# Substitutions in a minibinder against ENY2

The target was the transcription and mRNA export factor ENY2.

Target sequence: MVVSKTNKDVQMGAAINQKLIETGEKESLKEWLRAKLIECGWKDQLKTRYKEVIKEKGLEHVTVDDLVAEITPKGRALVPDSVKKELLQRIRTFLAQHASL

Starting binder sequence: SPEYASEEEIIKKIEELEEMLEKPDYDEEEAENALNEILRDVYNAKKRGKYSPRLKEKLIRGTAIKLIKDFIGGLVSLKEEALEILKDFIFN

Backbone model:
Amino acid sequence: MVVSKTNKDVQMGAAINQKLIETGEKESLKEWLRAKLIECGWKDQLKTRYKEVIKEKGLEHVTVDDLVAEITPKGRALVPDSVKKELLQRIRTFLAQHASL
Amino acid sequence: SPEYASEEEIIKKIEELEEMLEKPDYDEEEAENALNEILRDVYNAKKRGKYSPRLKEKLIRGTAIKLIKDFIGGLVSLKEEALEILKDFIFN
């Protein structure tokens, strides 16, 4: 049986997330992103789309999971390219400086 | 060794992950599994001394893109928003 310590060393995805938490970068990026999405009207656009889906399917036939599944592709597509580019640059800088990549 | 992915094979996997993430309806679990496979391949390449600057640049970009998608998905916890909207419909 392979020792679990060896398997832990190959889970670099979890290590990257842990480093984001330890440095405070995860929380900093979350706050920045939340503010940018509110500023650009992204949240309001999603609320409008949610209401449209509820009207289409009928309130008594829709679940939270149905709404999330319907809205997720649009939510991702509605994030402005400028926000994605700045986030990419900040995360690339973080990875170059702090992660063992 | 034919047991380990070559640099070109790893880069192809990274590019495929990036293509997957461009689709608005990508499967989050599939993307996570793909990234973990890539990271495992790179770990093994590092142990064999096969970790080039080109591979490192590709890895950092692909990982950053995946993390961006995770941040967007996590910050816009759409379940909480969906619950608020449903509540408004029920009580309005």

All structures and outcomes here were predicted computationally, and none was measured at the bench.

## Leu75Ser

Leu75Ser, in binder helix 3, weakened predicted binding relative to the starting baseline. The leucine had rested against target Lys30 and Leu33, whereas the variant could not be placed reliably. A small, polar serine probably could not cover that nonpolar surface.

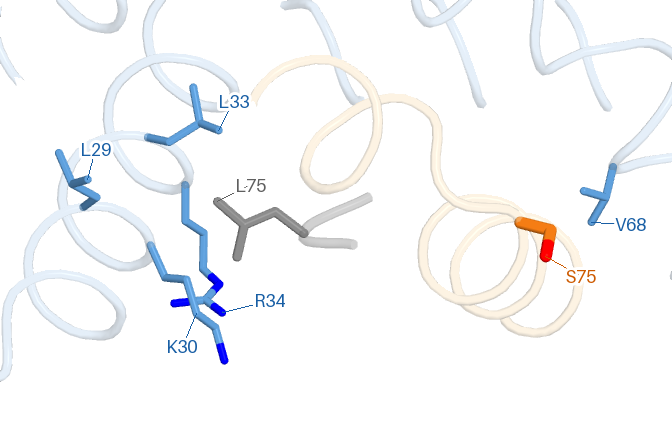
Leu75Ser laid onto the earlier design's pose, with the old side chain gray, the new one orange, and target residues including Lys30 and Leu33 blue. The close-ups each come from a single predicted structure, whose polar contacts are dashed; the text counts only contacts that most of the models share.

## Ile85Asp

Ile85Asp, in binder helix 4, was computed to be unfavorable. The isoleucine had contacted target Lys47 and Tyr50, and no dependable pose emerged without it. Although aspartate can pair with lysine, this site seemed to prefer a hydrocarbon against the lysine's stem and the tyrosine ring.

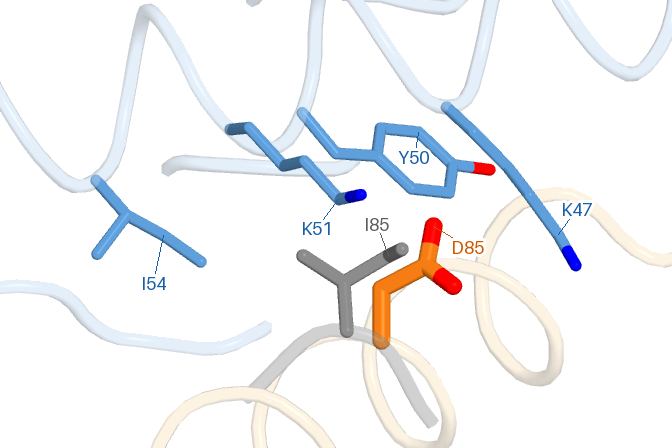
Ile85Asp beside target Lys47, Tyr50, Lys51 and Ile54.

## Glu57Arg

With Glu57Arg in binder helix 3, predicted binding was essentially unchanged. The salt bridge to target Arg92 disappeared, and the new arginine found no stable partner. That ion pair apparently contributed little, as is common when water competes for the charges.

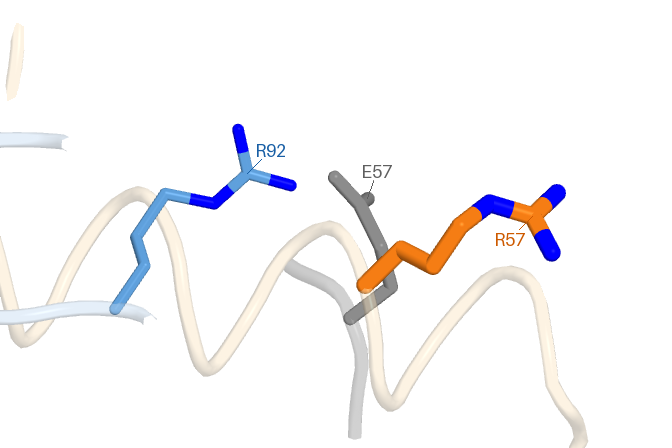
Glu57Arg with target Arg92.

## Leu75Pro and Phe89Tyr

The modelled interface deteriorated with Leu75Pro in binder helix 3 and Phe89Tyr in helix 4. The leucine had met target Lys30 and Leu33, and the phenylalanine target Lys51, Ile54, Lys55 and Leu59, but the variant's placement was uncertain. Proline may have distorted helix 3, though its effect could not be separated from the tyrosine's.

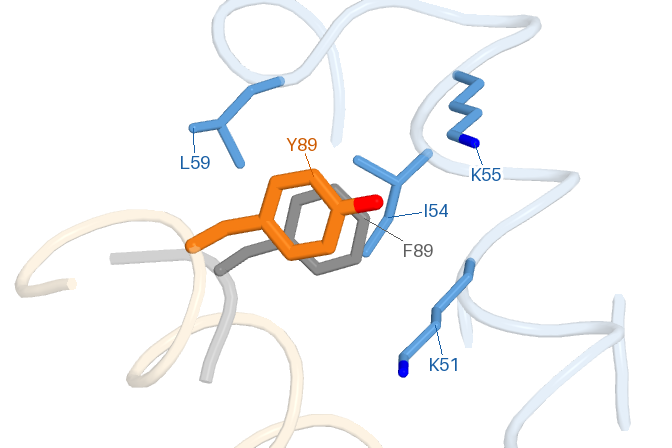
Phe89Tyr among target Lys51, Ile54, Lys55 and Leu59.

## Tyr51Gln

Tyr51Gln, in a binder loop, left predicted binding about the same. Glutamine preserved the hydrogen bond to the backbone of target Leu101 but lost the ring's packing against that residue, suggesting that the aromatic contact was dispensable.

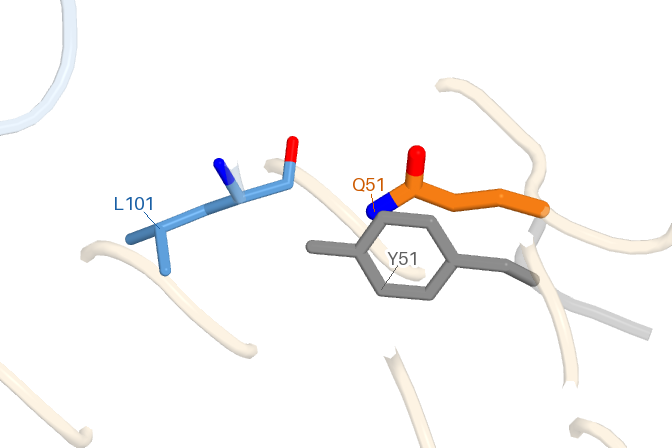
Tyr51Gln next to target Leu101.

## Ile68Ala

Ile68Ala, in binder helix 3, made predicted binding much stronger, and this variant became the baseline. Isoleucine had touched target Leu87 and Leu88, while alanine reached only Leu87. Its neighbors moved into contact, however: binder Ile65 met target Leu88, and binder Ile72 met target Leu87, although binder Ile60 lost target Arg92.

The likely explanation is that the branched isoleucine was too bulky for its site and held the helices apart. Alanine, which also favors helical structure, could have let the surrounding hydrophobic face settle more closely.

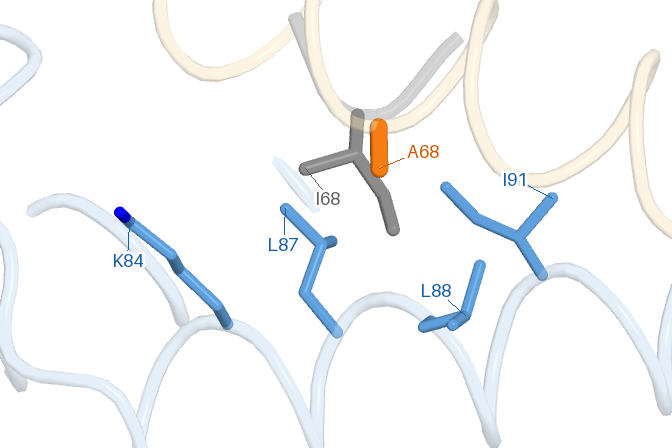
Ile68Ala facing target Lys84, Leu87, Leu88 and Ile91.

## Leu86Pro

Leu86Pro, in binder helix 4, was computed to be roughly neutral against the new baseline. Leucine had engaged target Ile54, Val64 and Leu67, whereas proline only grazed target Tyr50. Binder Ala82 also lost contacts, while binder Phe89 gained target Tyr50 and binder Leu39 gained target Ile16. These gains may have compensated, but they do not fully explain why a helix tolerated proline.

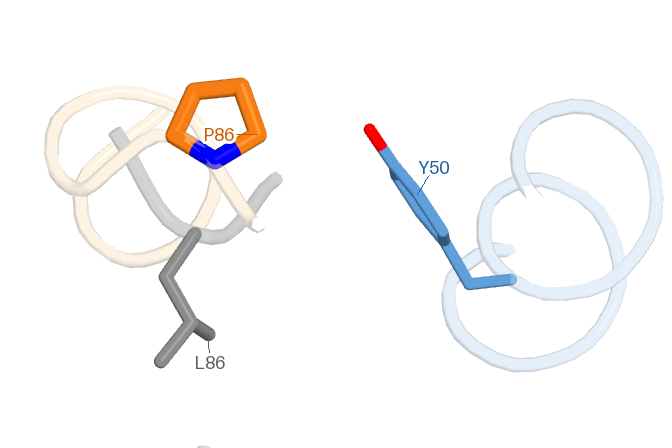
Leu86Pro near target Tyr50, with the old binder laid onto the new pose.

## Phe71Trp and Ile85Glu

Together, Phe71Trp in binder helix 3 and Ile85Glu in helix 4 were expected to reduce affinity. Tryptophan kept the phenylalanine's contacts with target Leu20, Lys26, Leu29, Lys30 and Ile91 and added Leu87. Glutamate still lay against target Lys47 and Tyr50. A penalty for negative charge there would fit the Ile85Asp result, but crowding by the larger ring was also possible.

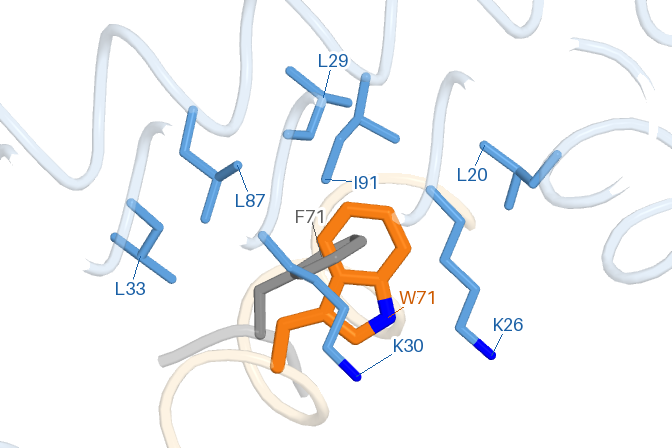
Phe71Trp surrounded by target residues including Leu20, Leu29, Leu87 and Ile91.

## Asn92Gln

Asn92Gln, at the binder's C-terminus, made no appreciable difference to predicted binding. Neither amide held a lasting contact with the target, so the extra methylene presumably had little to act on.

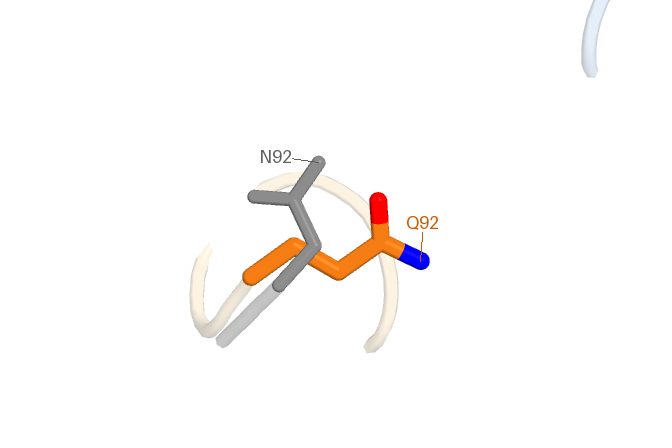
Asn92Gln, with no target residue near enough to draw.

## Leu75Asp

Predicted binding was reduced by Leu75Asp in binder helix 3. In this baseline the leucine lay against target Leu33 and Arg34, but aspartate engaged neither, despite the arginine's opposite charge. Binder Val76 also lost target Trp42, which binder Leu78 picked up. As with serine, the loss of hydrophobic bulk was the probable cause.

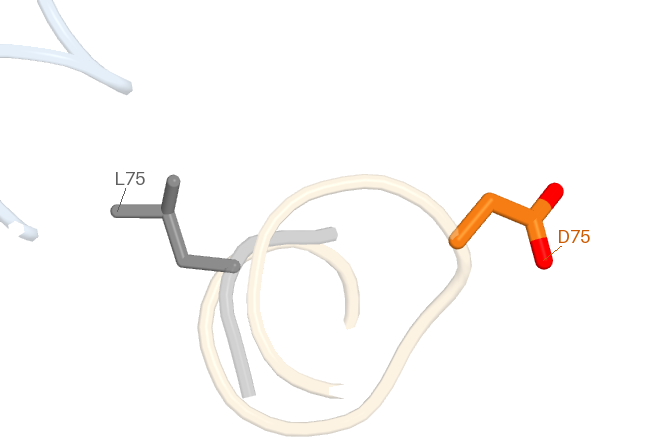
Leu75Asp, with the old binder laid onto the new pose and no target residue close enough to show.

## Leu39Tyr

The modelled interface improved with Leu39Tyr in binder helix 2, and the substitution joined Ile68Ala in the baseline. Leucine had contacted target Met12, and tyrosine extended this to Gly13. Glycine leaves the surface of a helix open, which plausibly gave the flat ring somewhere to lie.

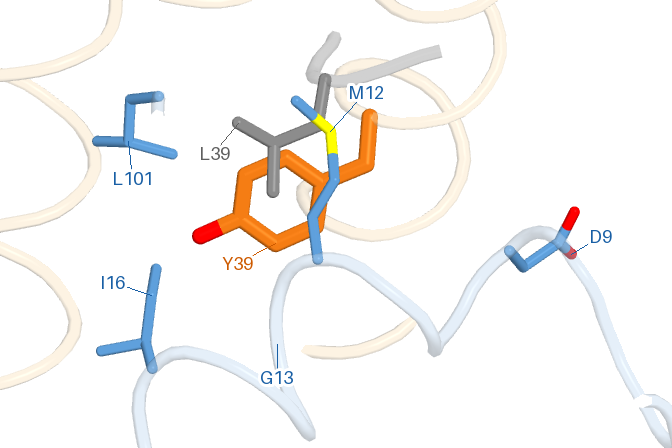
Leu39Tyr alongside target residues including Met12, Gly13 and Ile16.

## Arg61Lys and Ile72Ala

Arg61Lys and Ile72Ala, both in binder helix 3, were computed to be unfavorable. Lysine retained the arginine's contact with target Arg92. Alanine gave up the isoleucine's contacts with target Val79 and Leu87 and merely brushed Leu33, while binder Val76 lost target Thr72 and Gly75. An underfilled hydrophobic site at binder position 72 seems the likelier cause, although neither substitution was tested alone.

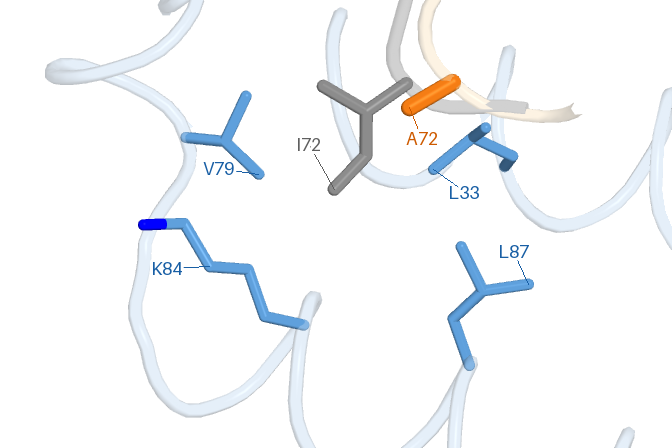
Ile72Ala with target Leu33, Val79, Lys84 and Leu87.

## Arg61Leu and Leu78Asn

Arg61Leu in binder helix 3, with Leu78Asn in the following loop, was expected to enhance affinity, and both entered the baseline. The new leucine lay against target Arg92 as the arginine had, but without bringing a positive charge alongside it. The asparagine, like the leucine it replaced, only skimmed target Tyr50 and Val68.

Relief of repulsion and a polar residue better suited to the loop are both plausible, and neither can be credited alone. The contacts offered little help, since none was gained and binder Glu81 lost a salt bridge to target Lys47.

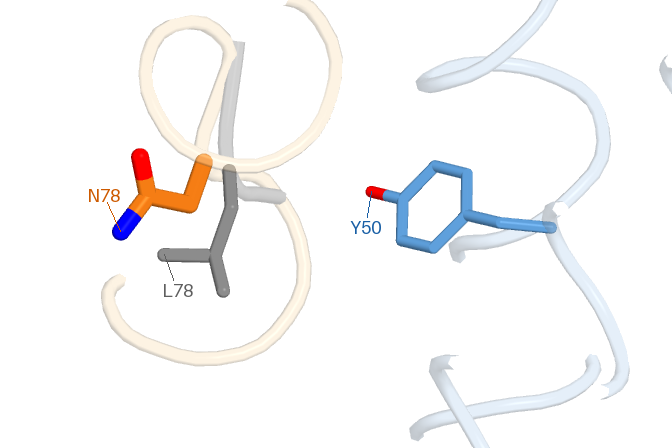
Leu78Asn near target Tyr50.

## Ser77Met and Ile90Leu

Predicted binding held steady with Ser77Met in the loop after binder helix 3 and Ile90Leu in helix 4. Methionine exchanged the serine's hydrogen bond to target Thr72 for packing against Val68 and Thr72, perhaps an even trade. Leucine maintained the isoleucine's contact with target Leu59.

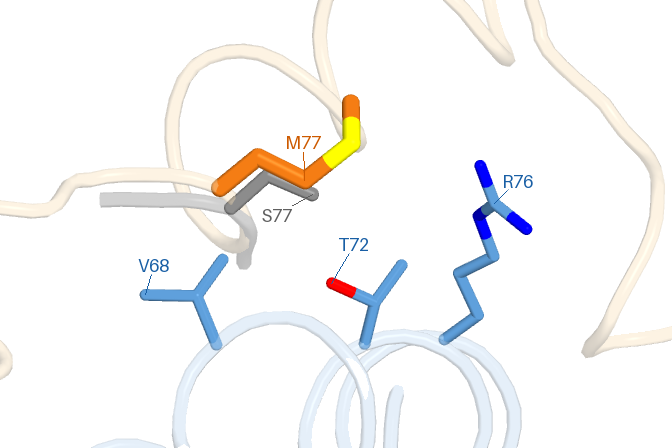
Ser77Met beside target Val68, Thr72 and Arg76.

## Tyr39Phe and Leu75Phe

Tyr39Phe in binder helix 2 and Leu75Phe in helix 3 were computed to be neutral as a pair. Phe39 still covered target Met12 and Gly13, suggesting that the ring mattered more than the hydroxyl. Binder Phe75 kept target Leu33 and Arg34 and also reached Leu37 and Trp42, with no net benefit.

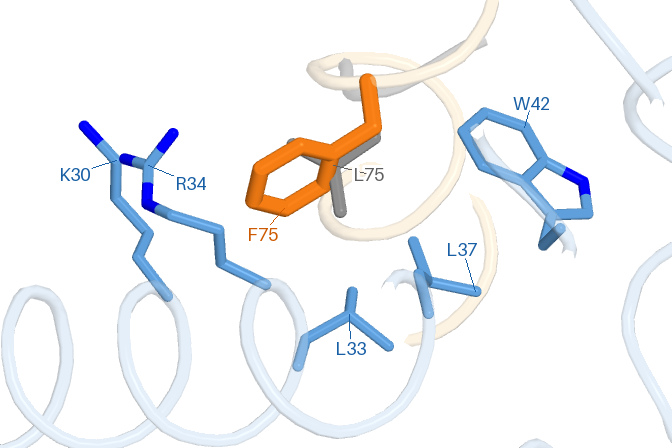
Leu75Phe among target Lys30, Leu33, Arg34, Leu37 and Trp42.

## Tyr43Asn

Tyr43Asn, in binder helix 2, left predicted affinity much as it was. Tyrosine had leaned on target Lys8 and Asp9, while asparagine touched Lys8 and hydrogen-bonded to its backbone. The new bond may have offset the smaller contact surface.

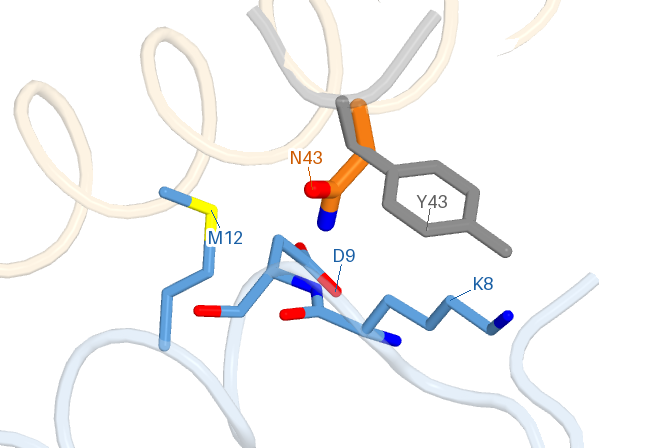
Tyr43Asn with target Lys8, Asp9 and Met12.

## Leu75Ile and Ser77Asp

Predicted binding was effectively unchanged by Leu75Ile in binder helix 3 and Ser77Asp in the adjoining loop. Like phenylalanine, isoleucine added target Leu37 and Trp42 to Leu33 and Arg34, consistent with a site that accepts several hydrophobic shapes. Aspartate lost the serine's hydrogen bond to target Thr72 and touched Val68 instead.

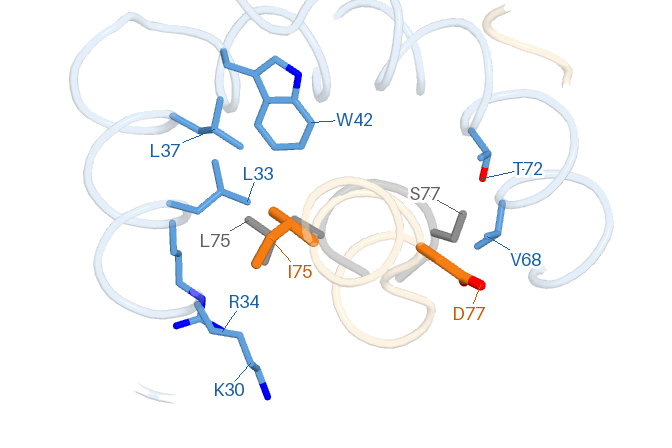
Leu75Ile and Ser77Asp with target residues including Leu33, Trp42, Val68 and Thr72.

## Glu81Ile

Glu81Ile, in binder helix 4, was expected to have little effect on affinity. Isoleucine stayed against target Lys43, gave up the salt bridge to it and reached Tyr50. That added packing, with a new salt bridge from binder Glu84 to target Lys47, may have balanced the loss.

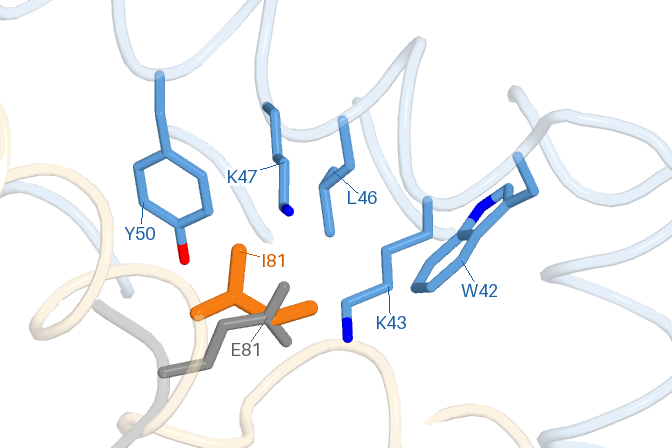
Glu81Ile near target residues including Lys43, Lys47 and Tyr50.

## Tyr43His

With Tyr43His in binder helix 2, the modelled interface neither improved nor deteriorated appreciably. Histidine lost the tyrosine's contacts with target Lys8 and Asp9 and made only glancing ones with Val10 and Met12. Together with Tyr43Asn, this suggested an undemanding position.

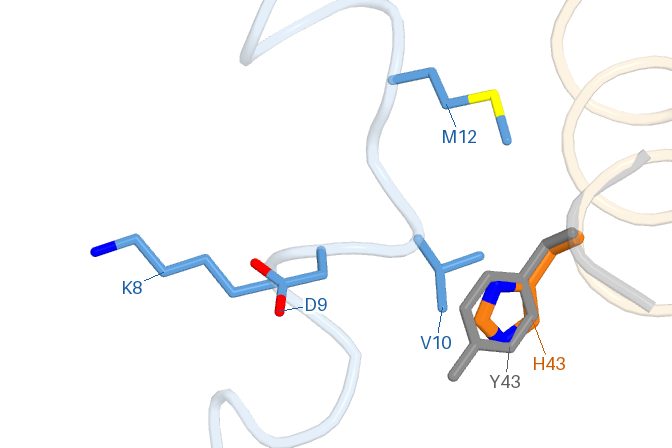
Tyr43His beside target Lys8, Asp9, Val10 and Met12.

## Leu39Tyr, Arg61Leu, Ile68Ala and Leu78Asn combined

The best design carried these four substitutions. Its interface was modelled with confidence, and its predicted binding was much stronger than that of the starting binder.

Final binder sequence: SPEYASEEEIIKKIEELEEMLEKPDYDEEEAENALNEIYRDVYNAKKRGKYSPRLKEKLILGTAIKLAKDFIGGLVSNKEEALEILKDFIFN

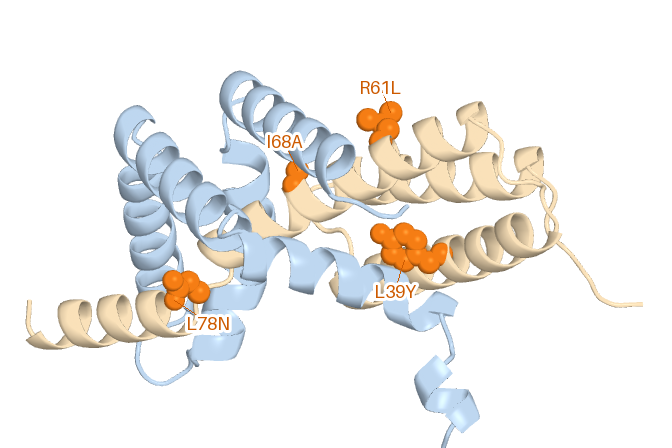
The whole final complex, with the target pale blue, the binder pale orange and the side chains that differ from the start shown as orange spheres.

## What the predictions favor against ENY2

The predictions favored a closely fitted hydrophobic face on binder helix 3. Alanine in place of isoleucine at position 68, opposite target Leu87, gave the largest gain. Binder position 75 called for a sizeable nonpolar side chain against target Leu33 and Arg34: leucine served, as did phenylalanine and isoleucine in paired variants. Binder Phe71 and Ile72 appeared worth keeping, though that evidence also came from pairs.

On either side, the models preferred an aromatic ring at binder position 39, over target Met12 and Gly13, and isoleucine at binder position 85, against target Lys47 and Tyr50. Binder Leu61, facing target Arg92, was favorable together with Asn78 in the binder loop. Binder positions 43, 51, 57, 77, 81, 86, 90 and 92 tolerated the substitutions tried.

The choices to avoid in the binder were isoleucine's bulk at 68, small polar or acidic residues at 75 and negative charge at 85, and probably also proline at 75 and truncation at 72. A nearby target lysine or arginine did not justify replacing a hydrophobic contact with an acid, and predicted binding seemed to depend more on nonpolar fit than on any single salt bridge.